The target was the DUF2795 domain-containing protein from a Thermoleophilaceae bacterium.

Target sequence: MVQETPLEIVTKYAQGLYWPMDKPIALQELQRRGAPEEVLQIIRDMPQERITGPHQIQNALRQHPLKKYPTWSTHRA

Starting nanobody, numbered sequentially along its chain: QVQLQESGGGLVQAGGSLRLSCAASERILDFFGIGWFRQGPGKEREFAAAIFPKVDYTYYADSVKGRFTISRDNDKNTVYLQMNSLKPDDTAVYYCAAQRSPSGYRTDDPRNWDYWGQGTQVTVSS

Structure prediction before any mutation:
């Protein structure tokens, strides 16, 4: 399985969403779109209860202490 | 048709505890967001707490965080609000509400909740 970057994850699952929104709403919408449970758990663990934009999610994915996403795509050529 | 029935309200001294119950007429606790709102004398209805089972998340207003705990019992089709360290400012009618799917951008907006109970009075004496 190709490992996705934080930017690729946010682009894939959060496209077309309007911000800000409360975290429970964001969790439900991303789950509906098929976001992996690891991503949902990182979002649950965010300190903010209101998400002001996809950049907050991207930062949480980049900085999560137990999960490290690549900064560059690992897609095969 | 979803019907919600609150119970467990009453009179309690400051510092005391109460547990409110919200029984649903249909088996919705795995799918719907279930929450508690409250309305104090002369105040607008305000959000207190909610549970969102589909995404395994509980959400609390700042005014009750650390003192209130929301939970569910699927076998009894019931959601509970455990209220500890009660203050006179917690005096209100407490309403149970259910949300089929998220709408809008704010959890605390009563207009985003589809079904409502009749309310149960909680009075906290000083």
């Amino acid at each position: 399985m190709v490992q996705e970057t934080p930017l690729e994850i946010v682009t894939k699952y959060a496209q077309g969403l309007y911000w800000p929104m409360d975290k429970p709403i964001a969790l439900q919408e991303l789950q509906r779109r098929g976001a992996p449970e690891e991503v949902l758990q990182i979002i649950r663990d965010m300190p903010q209860e209101r998400i002001t934009g996809p950049h907050q999610i991207q930062n949480a994915l980049r900085q999560h202490p137990l999960k490290k996403y690549p900064t560059w795509s690992t897609h095969r050529a | 048709q979803v019907q919600l029935q609150e119970s467990g309200g009453g009179l309690v001294q400051a510092g005391g505890s109460l547990r409110l119950s919200c029984a649903a007429s249909e088996r919705i606790l795995d799918f719907f967001g279930i929450g508690w709102f409250r309305q104090g004398p002369g105040k607008e209805r305000e959000f207190a707490a909610a549970i969102f089972p589909k995404v395994d998340y509980t959400y609390y207003a700042d005014s009750v965080k650390g003192r209130f705990t929301i939970s569910r019992d699927n076998d009894k089709n019931t959601v509970y609000l455990q209220m500890n360290s009660l203050k006179p400012d917690d005096t209100a009618v407490y309403y149970c509400a259910a949300q089929r799917s998220p709408s809008g951008y704010r959890t605390d907006d009563p207009r985003n909740w589809d079904y409502w109970g009749q309310g149960t009075q909680v009075t906290v004496s000083s």

Every structure and outcome here came from computational prediction of the binding interface, and none was measured.

## Step 1: D30S and Y105S

From what the model said, D30S and Y105S together likely enhanced binding over the starting design. Binder position 30, in CDR1, made no lasting target contact before or after. In CDR3, Tyr105 had rested against the target's Tyr18 and Met21, with a backbone-to-backbone hydrogen bond to Asp22. Serine gave up Tyr18, kept the rest, and added hydrogen bonding to the target's Arg50. We carried both changes forward into the parent, our name for the best design so far.

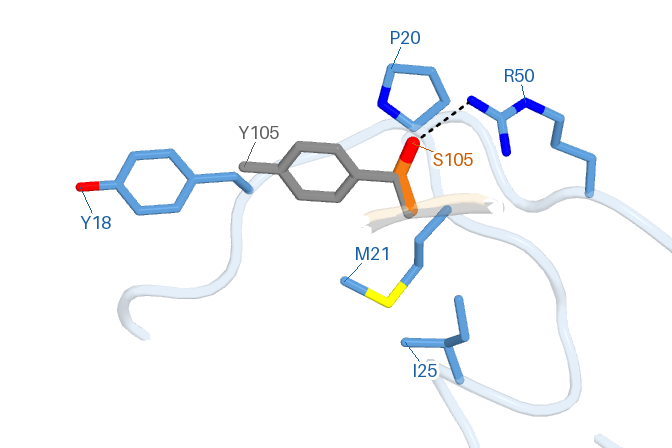
Y105S is shown with target Tyr18, Met21 and Arg50, the old side chain in gray, the new one in orange and target residues in blue. Each close-up shows one of several predicted models, with close polar atoms joined by dashes; some don't hold up in repeat predictions, and the text doesn't count them.

## Step 2: S105Y

Next came the reversal, S105Y, and the predicted verdict was destabilizing for binding. Tyrosine recovered the target's Tyr18 but lost the hydrogen bonds to Arg50, and the binder's Asp56 lost its backbone hydrogen bond to target Arg44. Because Ser30 stayed in place, this step isolated position 105. It suggested that a small residue able to bond with Arg50 suited the site better than a large ring, so we kept serine.

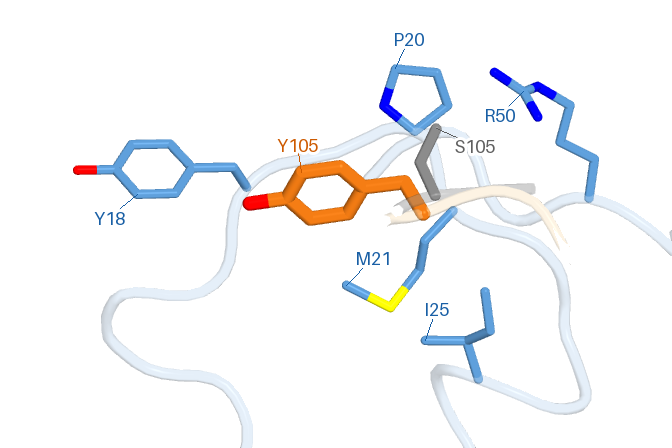
S105Y is shown with target Tyr18, Met21 and Arg50.

## Step 3: V55G and Y59Q

When V55G and Y59Q were made in CDR2, predicted binding went down sharply. The binder's Val55 had nestled against target Leu27, Gln28 and Gln31, its backbone bonded to Arg44, while its Tyr59 had leaned on target Pro24 and Glu49. The variant could not be placed reliably on the target. Both changes removed nonpolar surface, so either might have been responsible, and we kept neither.

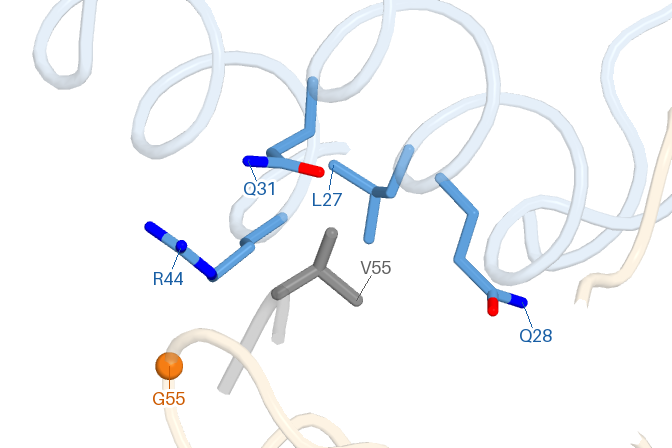
V55G, laid onto the parent's pose, is shown with target Leu27, Gln28, Gln31 and Arg44.

## Step 4: P102I

Predicted binding by the P102I variant trailed far behind that of the parent. The CDR3 proline had sat against the target's helical residues Ile25 and Gln28, and with isoleucine no convincing arrangement emerged. Both side chains are nonpolar, but proline also restrains the backbone. I would infer that the loop needed that restraint or the ring's compact shape. Proline stayed.

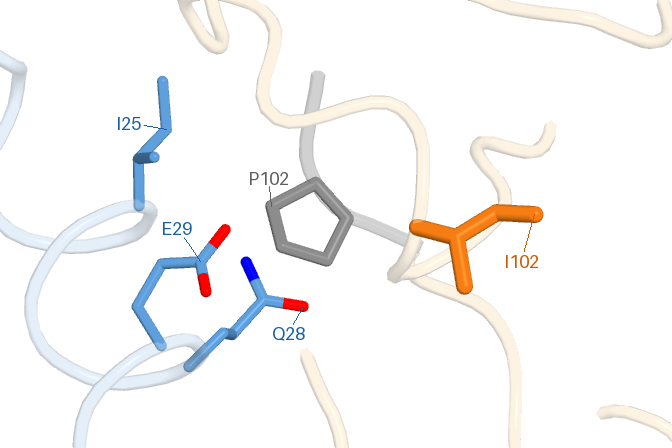
P102I, laid onto the parent's pose, is shown with target Ile25, Gln28 and Glu29.

## Step 5: R106Q

Given R106Q, the model expected greatly diminished binding. Arg106, in CDR3, had lain against the target's Arg50, bringing like charges close together. Glutamine removed that pairing but only grazed target Asp22 and Ile25, and the bond between binder Asp56 and target Arg44 disappeared. Arginines can stack despite their charge, and perhaps that contact, or a positive charge near Asp22, outweighed the repulsion. We kept arginine.

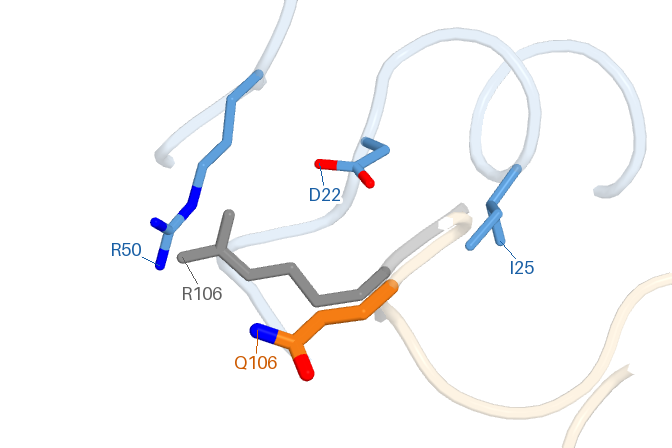
R106Q is shown with target Asp22, Ile25 and Arg50.

## Step 6: Y57G

According to the model, Y57G likely weakened binding a great deal. Tyr57, in CDR2, had spread across the target's Lys23, Pro24, Leu27 and Arg44 and hydrogen-bonded to Lys23 and Glu49. Tyrosine offers a broad ring and a polar tip, a plausible match for such a mixed surface. Glycine offered neither, and the variant found no dependable position on the target. We set it aside.

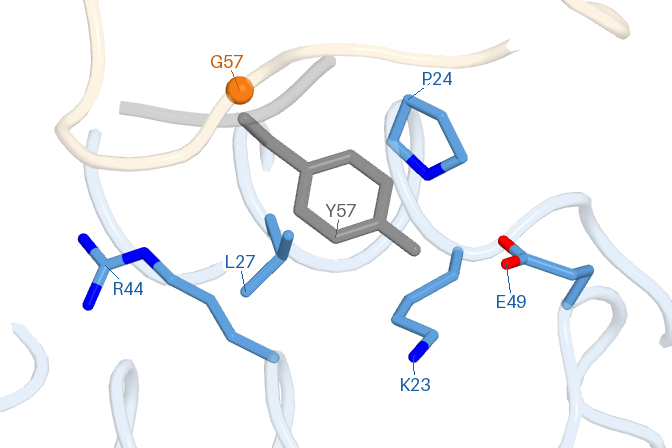
Y57G, laid onto the parent's pose, is shown with target Lys23, Pro24, Leu27, Arg44 and Glu49.

## Step 7: L29S

For L29S, in CDR1, the computed verdict was stabilizing for binding. Neither leucine nor serine held any sustained contact with the target. The differences appeared in CDR3, where the binder's Arg106 gained a salt bridge to target Asp22 and its Thr107 settled against target Pro24. The change may have influenced how the loops sat, although the contacts did not reveal how. This variant became the parent.

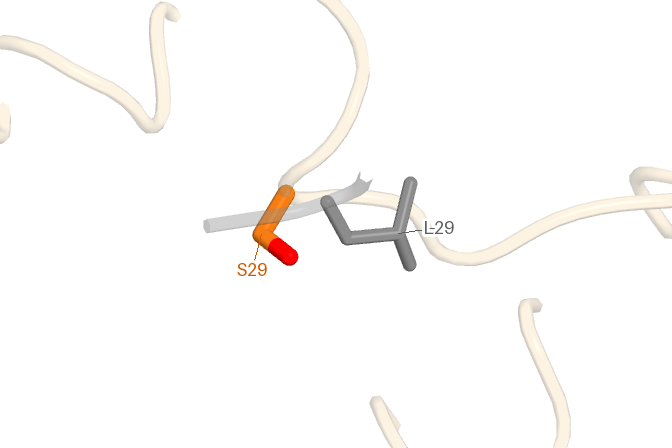
L29S is shown, with no target residue near enough to be drawn.

## Step 8: F52L and G104Q

With F52L in CDR2 and G104Q in CDR3, predicted binding dropped steeply. Leu52 still met the target's Pro24, as phenylalanine had. Gly104 had only brushed target Ile25, and glutamine instead brushed Met21 and Glu29. Next door, the binder's Ser105 lost its contact with Met21 and its backbone pairing with target Asp22. A side chain at 104 may have distorted the loop, but the loss of the ring at 52 could also have mattered. Both changes were dropped.

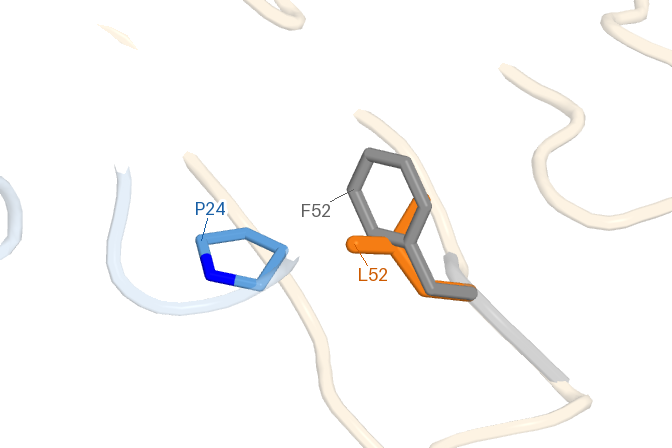
F52L is shown with target Pro24, the old binder laid onto the new pose.

## Step 9: D108N

Predicted binding by the D108N variant resembled that of the parent. Asp108, in CDR3, had placed its negative charge near the target's Asp22, and the neutral asparagine made only glancing contact there. Removing the like charge brought no clear benefit, which suggested that any repulsion had cost little. The parent remained as it was.

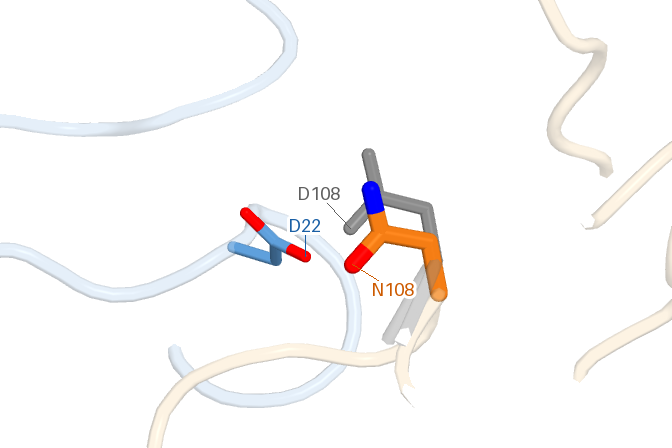
D108N is shown with target Asp22.

## Step 10: K54D and Y57R

Given K54D and Y57R, both in CDR2, the model expected much poorer binding. The binder's Lys54 had made a backbone hydrogen bond to target Gln31, and its Tyr57 had covered the patch around target Lys23 and Arg44. No trustworthy complex emerged for the variant. Arginine may have been repelled by those positive residues, but the charge reversal at 54 came with it, so the effects could not be separated. Neither went forward.

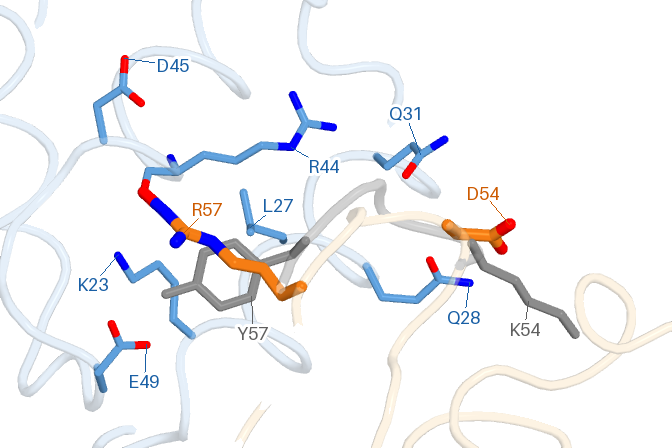
Y57R and K54D are shown with target residues including Lys23, Gln31, Arg44 and Glu49.

## Step 11: V55D

By the model's account, V55D likely diminished binding severely. The binder's valine had rested on the target helix at Leu27 and Gln28, with its backbone bonded to Arg44. With aspartate, the binder's placement became uncertain. Pressing a charge against leucine means shedding water at a cost, which the nearby arginine apparently could not repay. Valine stayed.

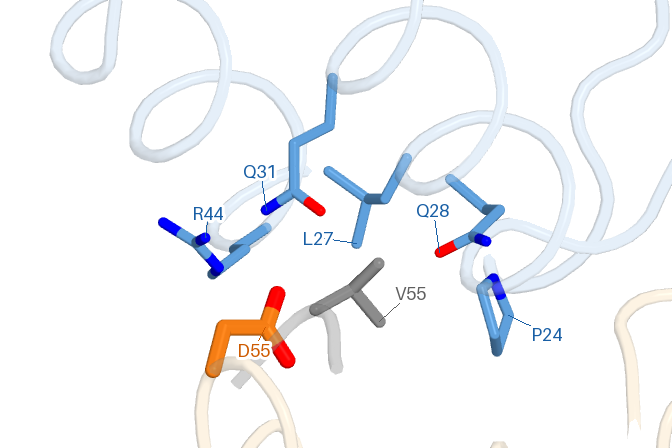
V55D, laid onto the parent's pose, is shown with target Leu27, Gln28 and Arg44.

## Step 12: V55L

The change here was V55L, and the predicted verdict was strongly destabilizing for binding. Leucine kept the contacts with target Leu27, Gln28 and Arg44 and also reached Pro24, as did the binder's Tyr59. Those contacts did not explain the loss. Taken with the aspartate result, it suggested that the site depended on valine's compact shape as well as its nonpolar character. We retained valine.

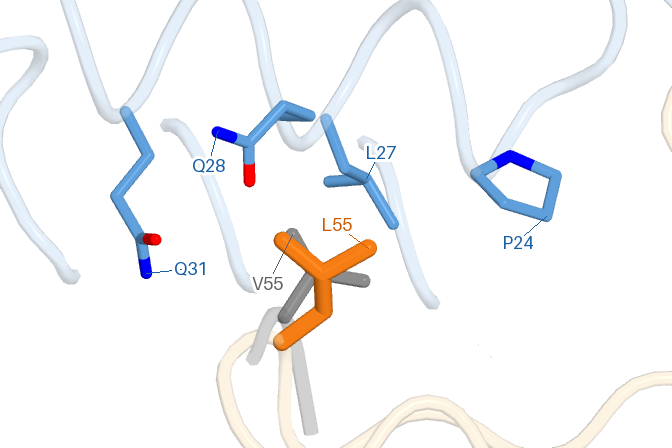
V55L is shown with target Pro24, Leu27, Gln28 and Gln31.

## Step 13: Y57I

When we made Y57I, predicted binding went down. Isoleucine still covered the target's Lys23, Pro24 and Leu27, but it lost Arg44 and the hydrogen bonds to Lys23 and Glu49. The binder's Tyr59 picked up Pro24 and a hydrogen bond to the Glu49 backbone, evidently without making up the difference. The loss was milder than with glycine, suggesting that nonpolar bulk did part of tyrosine's job while its reach and hydroxyl did the rest. We kept tyrosine.

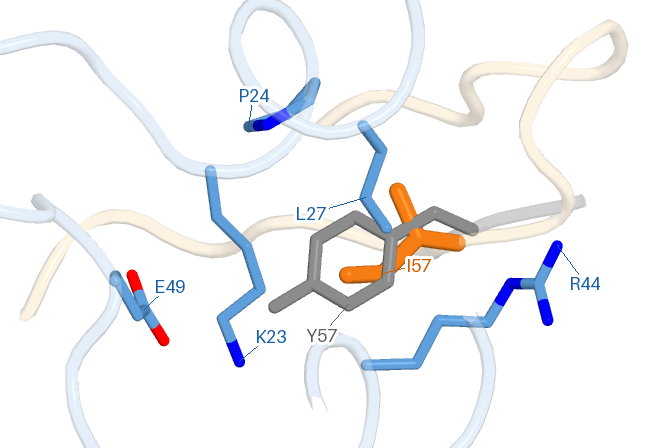
Y57I is shown with target Lys23, Pro24, Leu27, Arg44 and Glu49.

## Step 14: T107V

Predicted binding by the T107V variant surpassed that of the parent. Thr107, in CDR3, had touched target Pro24 and Ile25 and hydrogen-bonded to Asp22 through both backbone and side chain. Valine, with a methyl in place of the hydroxyl, kept the backbone bond and fitted against Asp22, Pro24 and Ile25. The side-chain bond was gone, as was the salt bridge from binder Arg106 to Asp22. A nonpolar fit beside proline and isoleucine was apparently worth more, and this variant became the parent.

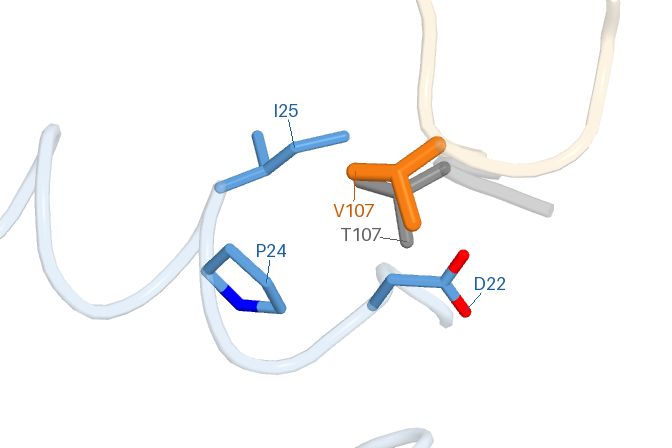
T107V is shown with target Asp22, Pro24 and Ile25.

## Step 15: Y59I and S105D

Given Y59I and S105D, the model expected a large fall in binding. Tyr59, in CDR2, had lain against target Glu49, while Ser105, in CDR3, had touched target Met21 and made backbone hydrogen bonds with Asp22 and Arg50. The variant had no well-defined way of binding. A negative charge near Asp22 might have been unwelcome, or the ring at 59 might have been missed. We discarded both changes.

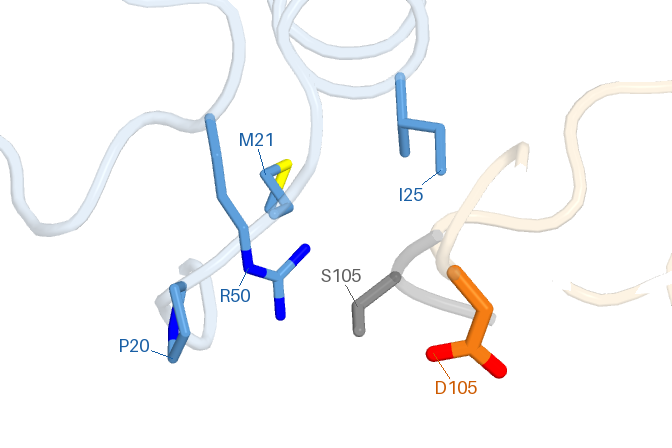
S105D, laid onto the parent's pose, is shown with target Pro20, Met21, Ile25 and Arg50.

## Step 16: G33A

From what the model said, G33A likely had no real effect on binding. This CDR1 position did not consistently touch the target as either glycine or alanine. The added methyl seemed to be tolerated without contributing anything, and we continued with glycine.

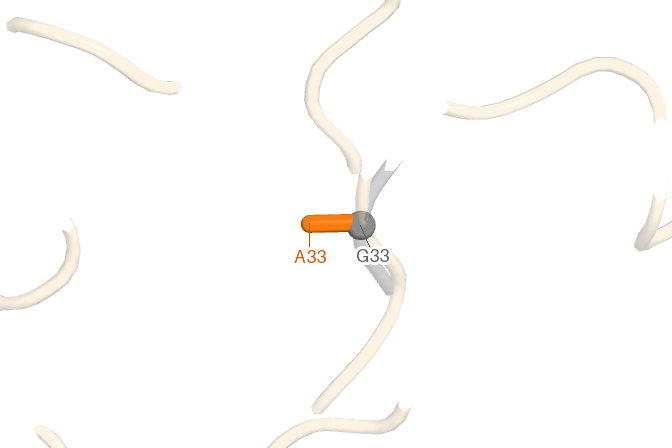
G33A is shown, with no target residue close enough to appear.

## Step 17: S105T

For S105T, the computed verdict was neutral for binding. Threonine preserved the binder's contact with target Met21 and its backbone hydrogen bonds with Asp22 and Arg50. Since those bonds ran through the main chain, it made sense that another small, uncharged residue could support them, whereas bulky tyrosine had lost the link to Arg50. With no clear gain, serine stayed.

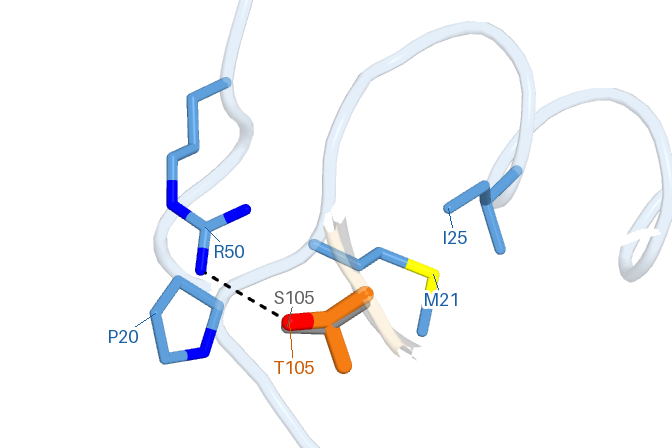
S105T is shown with target Pro20, Met21, Ile25 and Arg50.

## Step 18: Y57N and S105D

When Y57N and S105D were made together, predicted binding fell a long way. The binder shifted on the target, and neither new residue kept a stable contact. Position 57 left the patch around target Lys23 and Leu27, and position 105 left Met21, Asp22 and Arg50. Aspartate at 105 was never tried alone, and other replacements of Tyr57 had been costly by themselves, so I could not single out either change. The parent stood.

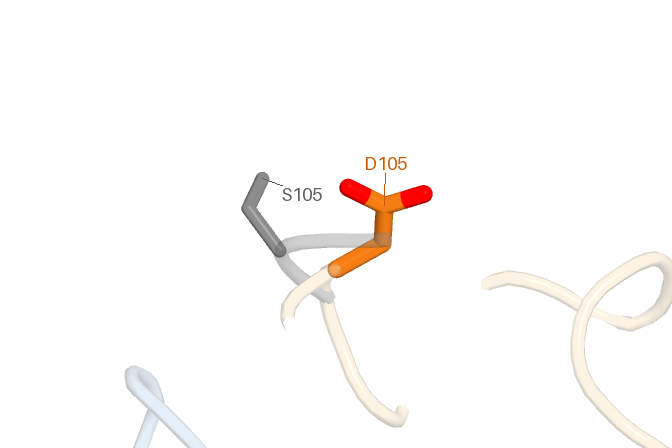
S105D is shown with the old binder laid onto the new pose and no target residue near enough to draw.

## Step 19: Y57A and G104L

Predicted binding by the variant with Y57A and G104L fell far short of the parent's. Alanine kept only a faint touch on target Leu27, and Leu104 lost glycine's slight contact with target Ile25. The binder's Ser105 lost its bond to target Arg50, and its Val107 came off target Pro24. New contacts, from binder Val55 to Pro24 and from binder Tyr59 and Arg106 to target Asp22, did not compensate. Losing the tyrosine could have been enough, though leucine may also have disturbed CDR3. Neither change was kept.

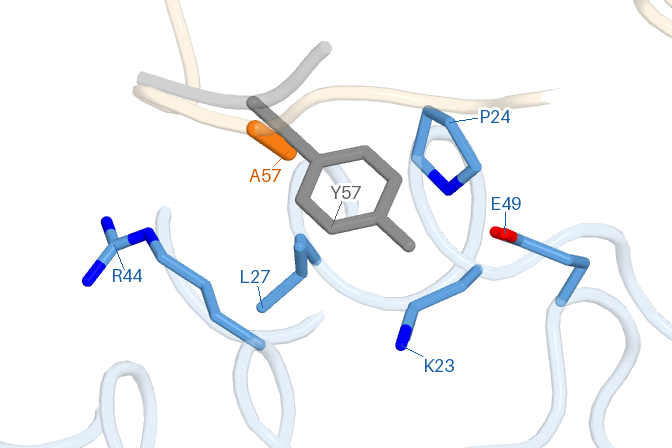
Y57A is shown with target Lys23, Pro24, Leu27, Arg44 and Glu49.

## The final design

The best design overall came from step 14 and carried L29S, D30S, Y105S and T107V. It was predicted to bind far better than the start, with moderate confidence in the modelled interface.

Final sequence: QVQLQESGGGLVQAGGSLRLSCAASERISSFFGIGWFRQGPGKEREFAAAIFPKVDYTYYADSVKGRFTISRDNDKNTVYLQMNSLKPDDTAVYYCAAQRSPSGSRVDDPRNWDYWGQGTQVTVSS

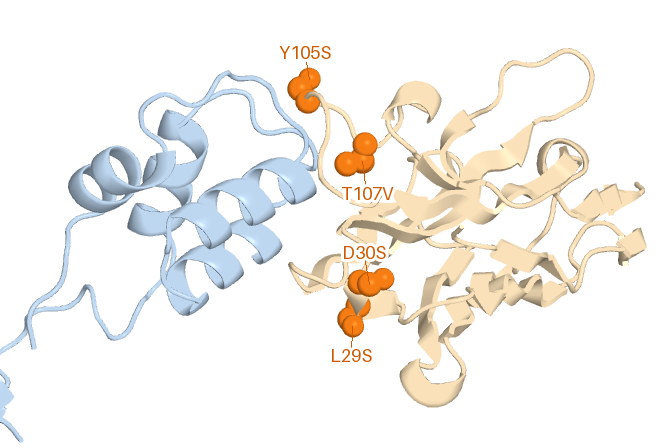
The whole final complex is shown with the target in pale blue, the binder in pale orange and side chains that differ from the start as orange spheres.

So what did this target want from a binder? Along the helical surface from target Lys23 to Gln31, the predictions favored closely fitting shapes. In the binder, that meant tyrosine at 57, with a ring for packing and a hydroxyl for hydrogen bonds, compact valine at 55, and proline at 102. Binder Phe32, Phe52 and Tyr59 added aromatic contacts, though none was tested alone.

Around the target's Met21, Asp22 and Arg50, the predictions favored backbone hydrogen bonds from CDR3, with small, uncharged serine or threonine at binder position 105, arginine at 106, and nonpolar valine at 107 against target Pro24 and Ile25. Away from the interface, they preferred serine to leucine at binder position 29.

They argued against removing the binder's ring at 57, putting aspartate or leucine at 55, isoleucine at 102 or a bulky ring at 105, and giving up Arg106 simply to avoid a like charge. A side chain at 104 and aspartate at 105 also called for caution, although both appeared only alongside other changes.